# Nanobody substitutions at the surface of an EthD domain

The nanobody covers a protruding, partly acidic loop, the adjoining β-strands and a helical patch on its target, an EthD domain-containing protein from a candidate division KSB1 bacterium. All structures and effects described here come from computation, not from experiment.

Target sequence: MTQQTVASSIQPLHHLYIIRNPGAVARFLENHSAILSSTLIEARRKIESHFGSQSPVILEVMRDPELHDFATLFVYGKTSLSPDEAGKRLRQFDREWFLKQSHAVLELLNFDVEYE

Starting nanobody: QVQLQESGGGLVQAGGSLRLSCAASGRTDITNIMGWFRKAPGKEREFVAAIGLYLGTTYYADSVKGRFAFSRDNAKNTVYLQMNSLKPEDTAVYYCVARLRLRRRYTKLSDLYYWGQGTQVTVSS

Predicted complex (target, then binder):
């Protein structure tokens, strides 16, 4: 019990991501931790490879309002790139890394950008 | 767009069984959830069951757990709902739903849902 709390299981990610609504993110990760922990560490590196290392990257859970047991963890970065250039890089990121991930990752994670 | 064609409804006596089918066509490459809702007269549409198409994870409303079971045929883009031990309160129009994969954070989720026309299930006592 005292070995780990929901908050302590997301502590390593605070160095990599801005975590919105940390309670919700921690609960999501606890439910899927075997699948997602190493993936989110690798994802941060792949995002940096395609978008550069300077932009903040955010984690946020989004729940389906009708299918309430279904949620996805969004991973998105702020970018000053144009929509055309950001779109191109996001497609490259998808093709070269994200779409090669397991079915579990493809169901649970999504990647996007937010324009500054 | 996704088109959904439901079948398998009908009239059955209490305690009986029915199997609903929902065949999907169109943008099935980006459809990640399929499920069933039902609407009885005088009641709001309620969730019945859903399946995540990548993991195969199923969820059921409490009122149907243990009695209804999902299955699927990926080659035909078809999901099935086996309904056993049917009760008169299961009487409703059953709607198949498909939800497209969410790609953008600001997408209105209701725009991702596609609904079938519904199939009537009537359970007589």
């Amino acid at each position: 019990m005292t070995q780990q709390t929901v908050a302590s299981s997301i502590q390593p990610l605070h160095h990599l991501y801005i975590i919105r609504n940390p309670g919700a993110v921690a609960r999501f990760l606890e439910n899927h931790s075997a699948i997602l922990s190493s993936t989110l560490i690798e994802a941060r590196r792949k995002i940096e490879s395609h978008f550069g290392s300077q932009s903040p990257v955010i984690l946020e859970v989004m729940r389906d309002p009708e299918l309430h047991d279904f949620a996805t963890l969004f991973v998105y970065g702020k970018t000053s790139l144009s929509p055309d250039e950001a779109g191109k890089r996001l497609r490259q990121f998808d093709r070269e890394w994200f779409l090669k991930q397991s079915h579990a990752v493809l169901e649970l994670l999504n990647f996007d950008v937010e324009y500054e | 767009q996704v088109q959904l064609q439901e079948s398998g409804g009908g009239l059955v006596q209490a305690g009986g069984s029915l199997r609903l089918s929902c065949a999907a066509s169109g943008r099935t490459d980006i459809t990640n959830i399929m499920g069933w809702f039902r609407k009885a007269p005088g009641k709001e549409r309620e969730f019945v069951a859903a399946i995540g198409l990548y993991l195969g994870t199923t969820y059921y409303a409490d009122s149907v757990k243990g009695r209804f079971a999902f299955s699927r045929d990926n080659a035909k883009n078809t999901v099935y709902l086996q309904m056993n031990s049917l009760k008169p309160e299961d009487t409703a129009v059953y709607y198949c739903v498909a939800r497209l994969r969410l790609r953008r954070r600001y997408t209105k989720l209701s725009d991702l849902y596609y609904w079938g026309q519904g199939t009537q299930v009537t359970v007589s006592s």

Numbering is sequential along each chain. Residues belong to the nanobody unless assigned to the target. Each trial modifies, and is compared with, the working design: the best so far, initially the starting nanobody.

## Trial 1

Ile33Trp + Ile51Leu + Leu55Lys is predicted to impair binding severely. Originally, CDR1 Ile33 rests against target Leu67 and Phe70, while in CDR2 Ile51 grazes target Phe70 and Leu55 meets target Ala104, Glu107 and Leu108. Added bulk or charge may disrupt these largely hydrophobic contacts, but the variant cannot be placed reliably on the target.

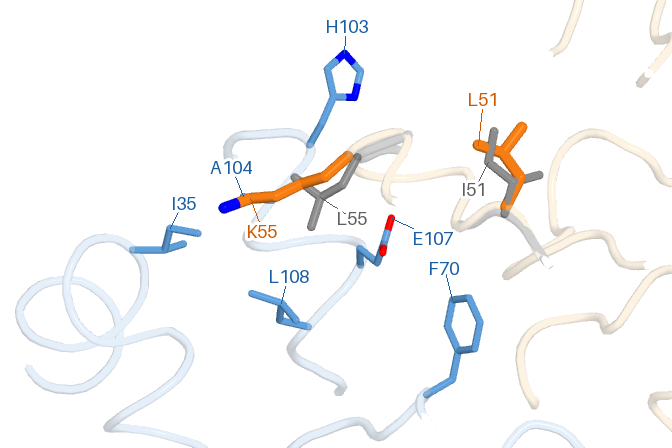
Leu55Lys and Ile51Leu, overlaid on the earlier pose near target Phe70, Glu107 and Leu108, with old side chains gray, new ones orange and target residues blue. These views use one predicted model apiece and draw its polar contacts as dashes; the text follows the consensus of the predictions, so the two can differ.

## Trial 2

For Ala50Lys + Arg105Lys + Tyr106Ala, predicted binding is much weaker. CDR2 Lys50 hydrogen-bonds to the target Leu67 backbone but brings charge against target Phe70, where alanine sat. In CDR3, Lys105 keeps arginine's salt bridge to target Glu60, loses that to target Glu114, and Ala106 has no lasting contact. Burying Lys50 may be costly, though its effect is not isolated.

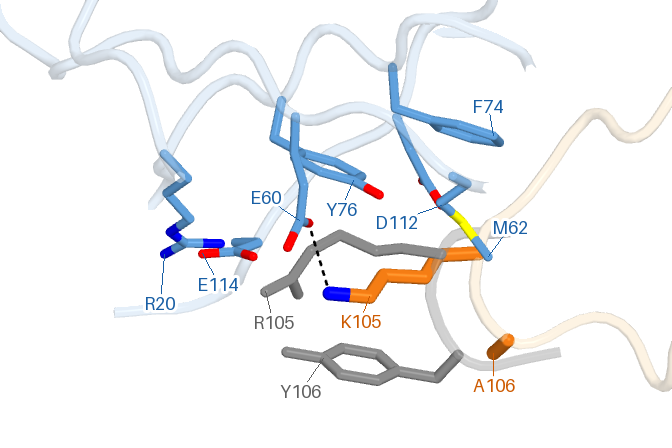
Arg105Lys and Tyr106Ala near target Glu60, Tyr76 and Glu114.

## Trial 3

Arg105Pro is predicted to impair binding. Proline lies against target Met62 and Tyr76 but forfeits the salt bridges and, lacking an amide hydrogen, cannot donate a backbone hydrogen bond; the bond to target Asp112 disappears. In this setting, the losses apparently go uncompensated.

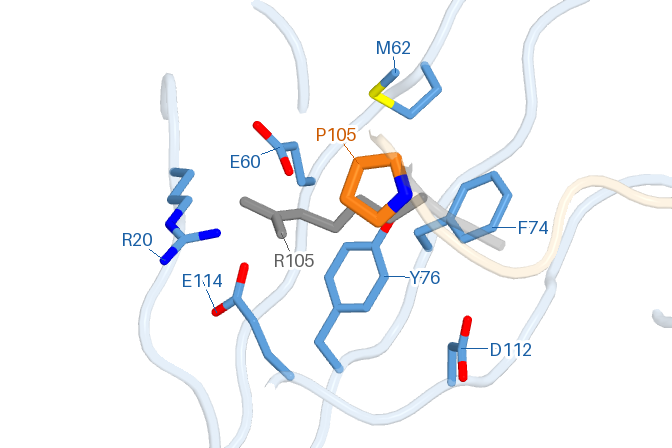
Arg105Pro beside target Glu60, Met62, Tyr76 and Asp112.

## Trial 4

Gly52Tyr is predicted to improve binding. Where CDR2 glycine offers almost no contact, the ring nestles among target Phe70, Glu107 and Leu108, and tyrosine hydrogen-bonds to the target Ala71 backbone. The Leu53 backbone also gains a bond to target Glu107. Filling this space plausibly explains the gain, and Tyr52 enters the working design.

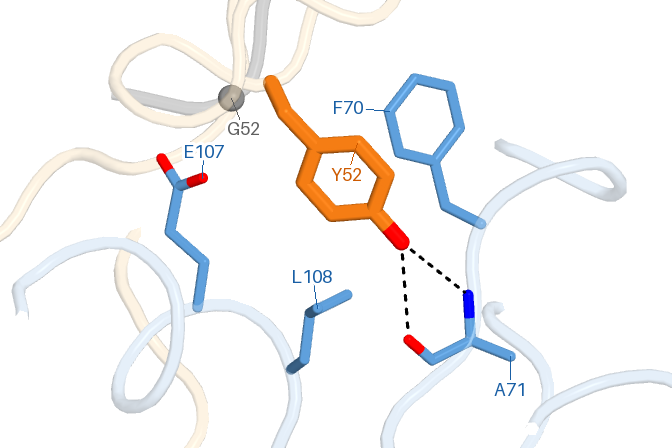
Gly52Tyr among target Phe70, Ala71, Glu107 and Leu108.

## Trial 5

Arg103Pro leaves predicted binding essentially unchanged and is not kept. This CDR3 position trades a salt bridge to target Asp94 for a glancing contact with target Asn110. Arg105 loses its bond to target Asp112, while Leu102 and Arg104 reach target Thr72 and Phe111, respectively, perhaps compensating.

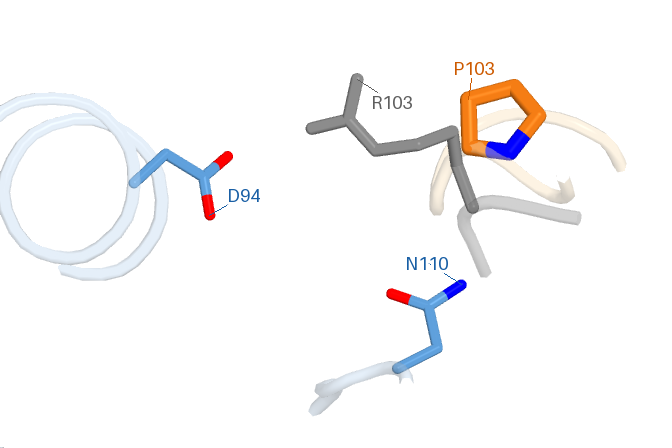
Arg103Pro near target Asp94 and Asn110.

## Trial 6

With Arg105Thr, predicted binding is about the same, so arginine stays. Threonine gives up the salt bridge to target Glu114, retains contact with target Phe74 and Tyr76, and bonds to target Asp112 through both backbone and side chain. It also avoids the like charge of target Arg20. A positive charge here thus seems dispensable.

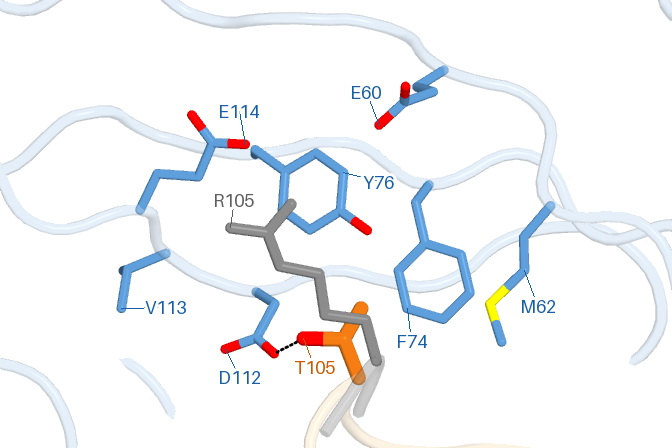
Arg105Thr beside target Phe74, Tyr76, Asp112 and Glu114.

## Trial 7

Tyr52Phe + Arg104Met is predicted to impair binding. Phe52 preserves the ring contacts but lacks the hydroxyl to bond with target Ala71. In CDR3, Met104 touches target Leu90 in place of arginine's salt bridge to target Asp94 and hydrogen bond to the target Phe111 backbone. Either polar loss could be responsible.

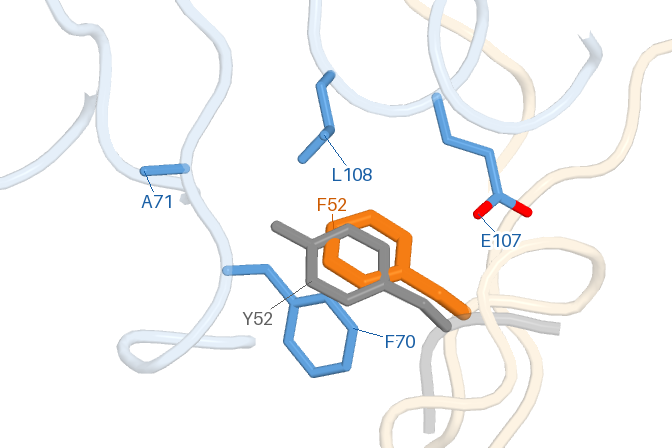
Tyr52Phe among target Phe70, Ala71, Glu107 and Leu108.

## Trial 8

Leu102Pro + Tyr113His, both in CDR3, is predicted to improve binding. Pro102 keeps the backbone bond to target Asn110, adds contact with target Thr72 and may stiffen the loop. His113 retains tyrosine's hydrogen bond to target Asp64 and contact with target Glu66, and now meets target Pro65. Both are carried forward, their separate contributions unresolved by this trial.

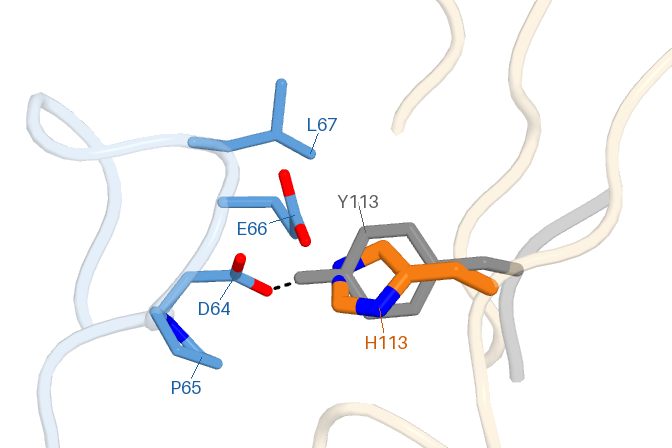
Tyr113His against target Asp64, Pro65, Glu66 and Leu67.

## Trial 9

The combination Tyr54Ser + Tyr59Arg + His113Tyr is predicted to impair binding. In CDR2, Ser54 adds a hydrogen bond to target Glu107 but offers less surface to the helix, and Arg59 remains against target Asp69 and Phe70 without forming a salt bridge. Tyr113 exchanges target Pro65 for Leu67. No single cause stands out.

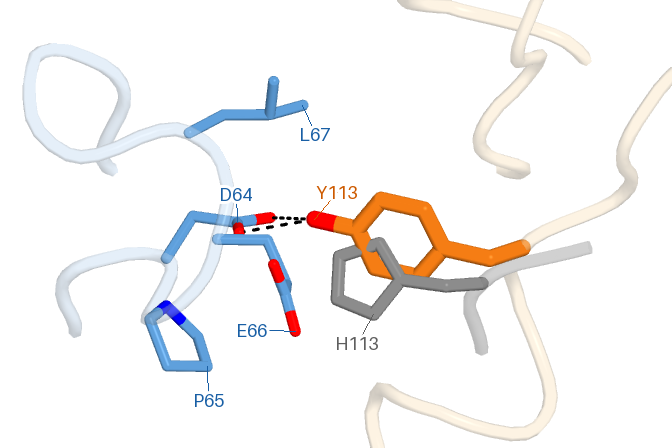
His113Tyr beside target Asp64, Pro65, Glu66 and Leu67.

## Trial 10

Asn32Leu + Arg105Pro makes little difference to predicted binding and is set aside. CDR1 Leu32 still touches target Glu107 but loses asparagine's bond to its backbone. Pro105 sheds arginine's extensive contacts and merely brushes target Asp112. New Arg104 contacts with target Asn110 and Phe111 may offset these losses.

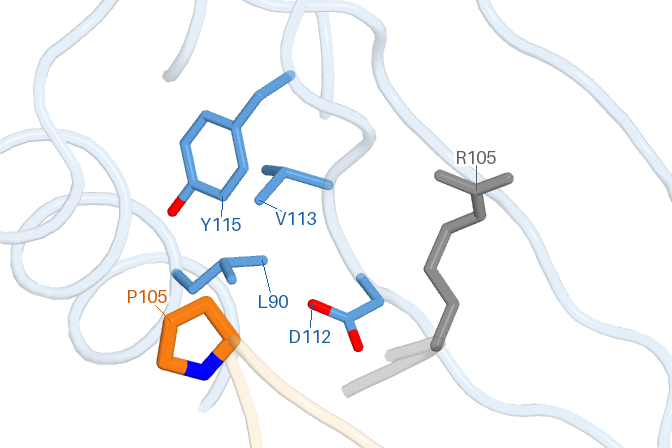
Arg105Pro near target Leu90 and Asp112, with the old binder overlaid on the new pose.

## Trial 11

Ile51Thr + Tyr52Asn + Arg104Val is predicted to impair binding. Position 51 remains peripheral, and Val104 leaves target Asp112 and scarcely reaches target Asn110. Asn52 hydrogen-bonds to target Glu107 but abandons target Phe70, Ala71 and Leu108, while the Leu53 and Tyr54 backbones release target Glu107. Removing the ring is a likely, though unproven, cause.

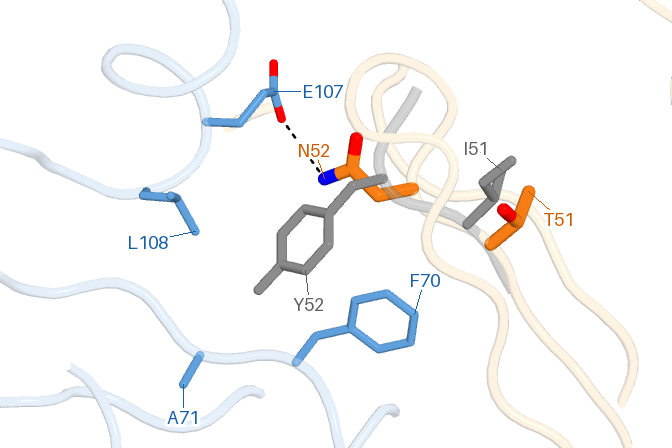
Tyr52Asn and Ile51Thr near target Phe70, Ala71, Glu107 and Leu108.

## Trial 12

Arg101Gly is predicted to impair binding sharply. This CDR3 position loses contact with target Leu106, and the salt bridge from Arg103 to target Asp94 vanishes. These modest changes hardly explain so large an effect; glycine may make the loop too flexible.

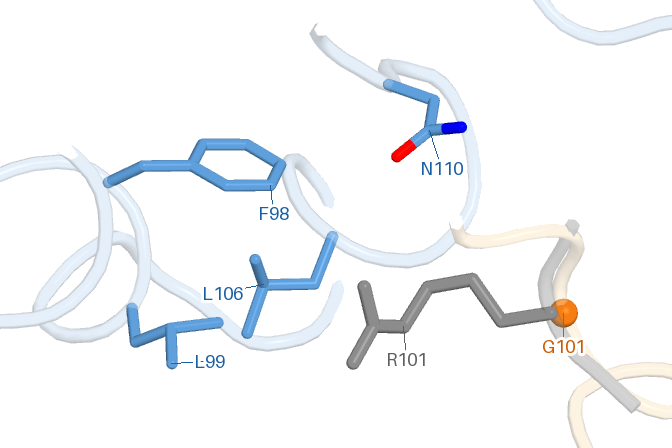
Arg101Gly near target Phe98, Leu99, Leu106 and Asn110.

## Trial 13

Asn32Leu + Arg105Pro + Tyr106Gly is predicted to improve binding. Leu32 stays against target Glu107 without asparagine's hydrogen bond, and Pro105 moves from the strands to target Leu90. Gly106, replacing a tyrosine with little contact, takes over the backbone bond to target Asp112, and Leu109 reaches target Phe74. Only Tyr106Gly distinguishes this variant from trial 10, so glycine makes the difference in this background, perhaps by letting the loop turn after proline. All three join the working design.

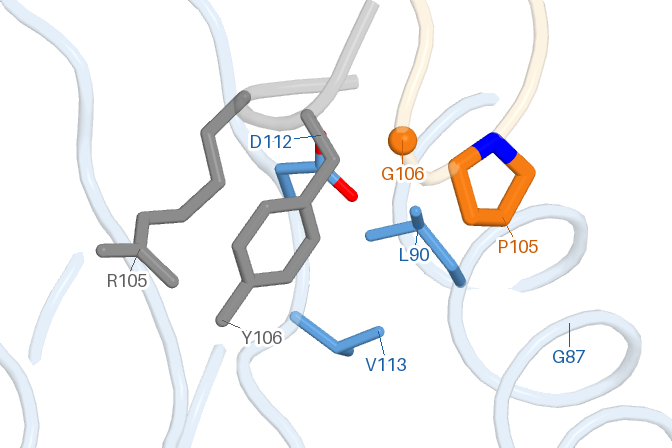
Arg105Pro and Tyr106Gly near target Gly87, Leu90 and Asp112, with the old binder overlaid on the new pose.

## Trial 14

Reverting two positions, Tyr52Gly + Pro105Arg, is predicted to impair binding. Arg105 recovers its salt bridges to target Glu60 and Glu114 and reclaims target Asp112 from Gly106. Gly52 vacates the space between target Phe70 and Leu108, and Leu53 loses its bond to target Glu107. The restored charges apparently cannot make up for these losses.

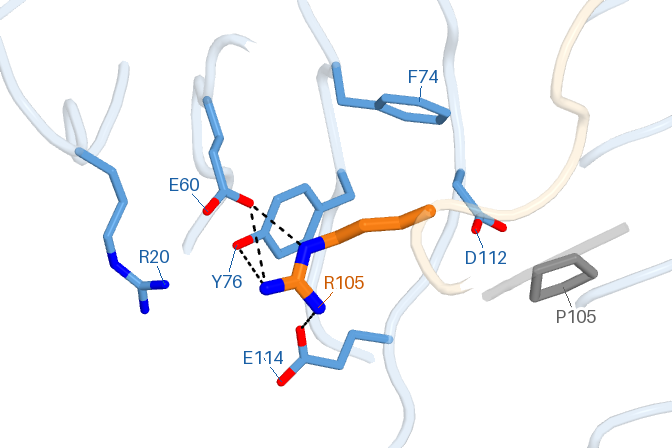
Pro105Arg near target Glu60, Asp112 and Glu114, with the old binder overlaid on the new pose.

## Trial 15

On its own, His113Tyr is predicted to impair binding. Tyrosine keeps the bond to target Asp64 but shifts from target Pro65 toward Leu67, and framework Trp115 loses target Glu66. Histidine is therefore favored, possibly because its smaller ring fits this loop better, although the contacts differ only subtly.

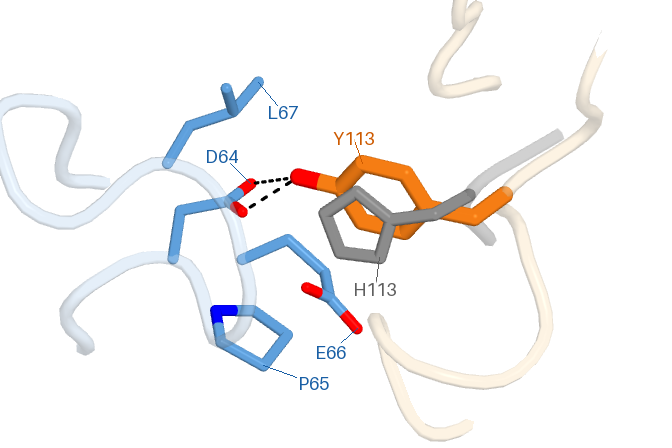
His113Tyr against target Asp64, Pro65, Glu66 and Leu67.

## Trial 16

Ile51Phe + Leu55Thr has no clear effect on predicted binding and is not adopted. Phe51, like isoleucine, only skims target Phe70. Thr55 exchanges contact with target Leu108 for a side-chain hydrogen bond to target Glu107, while Leu53 loses its bond there. Gains and losses seem to balance.

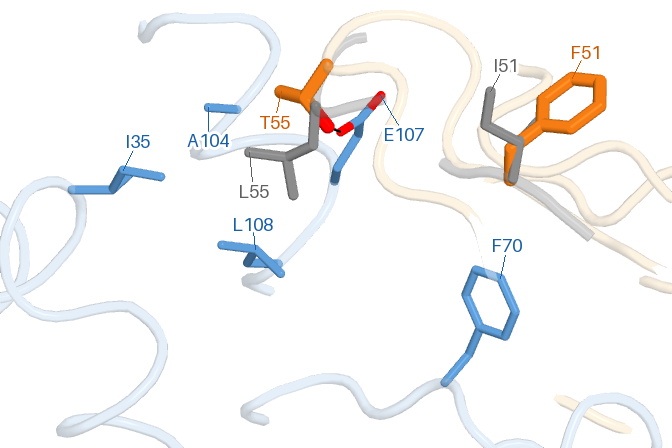
Leu55Thr and Ile51Phe near target Phe70, Ala104, Glu107 and Leu108.

## What the target favors

The best design comes from trial 13 and carries Asn32Leu + Gly52Tyr + Leu102Pro + Arg105Pro + Tyr106Gly + Tyr113His. It is predicted to bind much better than the starting nanobody, with a confidently modelled interface.

Final nanobody: QVQLQESGGGLVQAGGSLRLSCAASGRTDITLIMGWFRKAPGKEREFVAAIYLYLGTTYYADSVKGRFAFSRDNAKNTVYLQMNSLKPEDTAVYYCVARLRPRRPGTKLSDLHYWGQGTQVTVSS

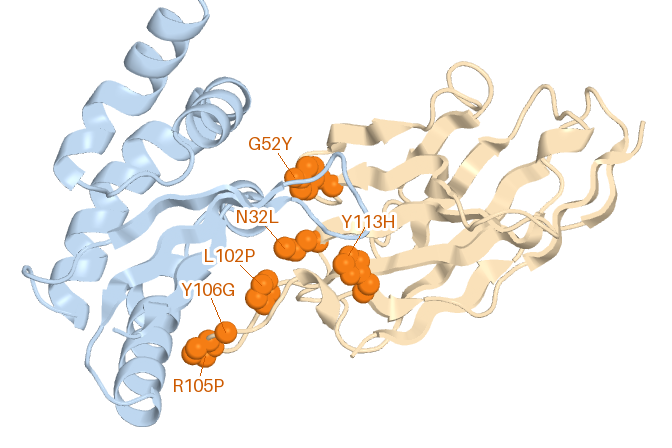
The final complex, with the target pale blue, the binder pale orange and side chains that differ from the start as orange spheres.

The predictions favor a hydrophobic cradle for target Leu67 and Phe70, supplied by Ile33, Phe37, Phe47, Ala50 and Tyr59. Position 52 suits tyrosine, whose ring spans target Phe70 and Leu108 while its hydroxyl reaches the target Ala71 backbone. The backbone of residues 53–55 holds target Glu107. The acidic loop is met by complementary polar groups: Arg99 and His113 at target Asp64, and Arg45 at target Glu66.

Along the strands, CDR3 shape appears to matter more than added salt bridges, with Pro102 against target Asn110 and Pro105 paired with Gly106, whose backbone bonds to target Asp112. The predictions disfavor glycine at 52 or 101, tyrosine at 113, and proline at 105 as a lone change to the starting loop. Tryptophan at 33 and lysine at 50 or 55 also warrant caution, although each is tested only alongside other substitutions.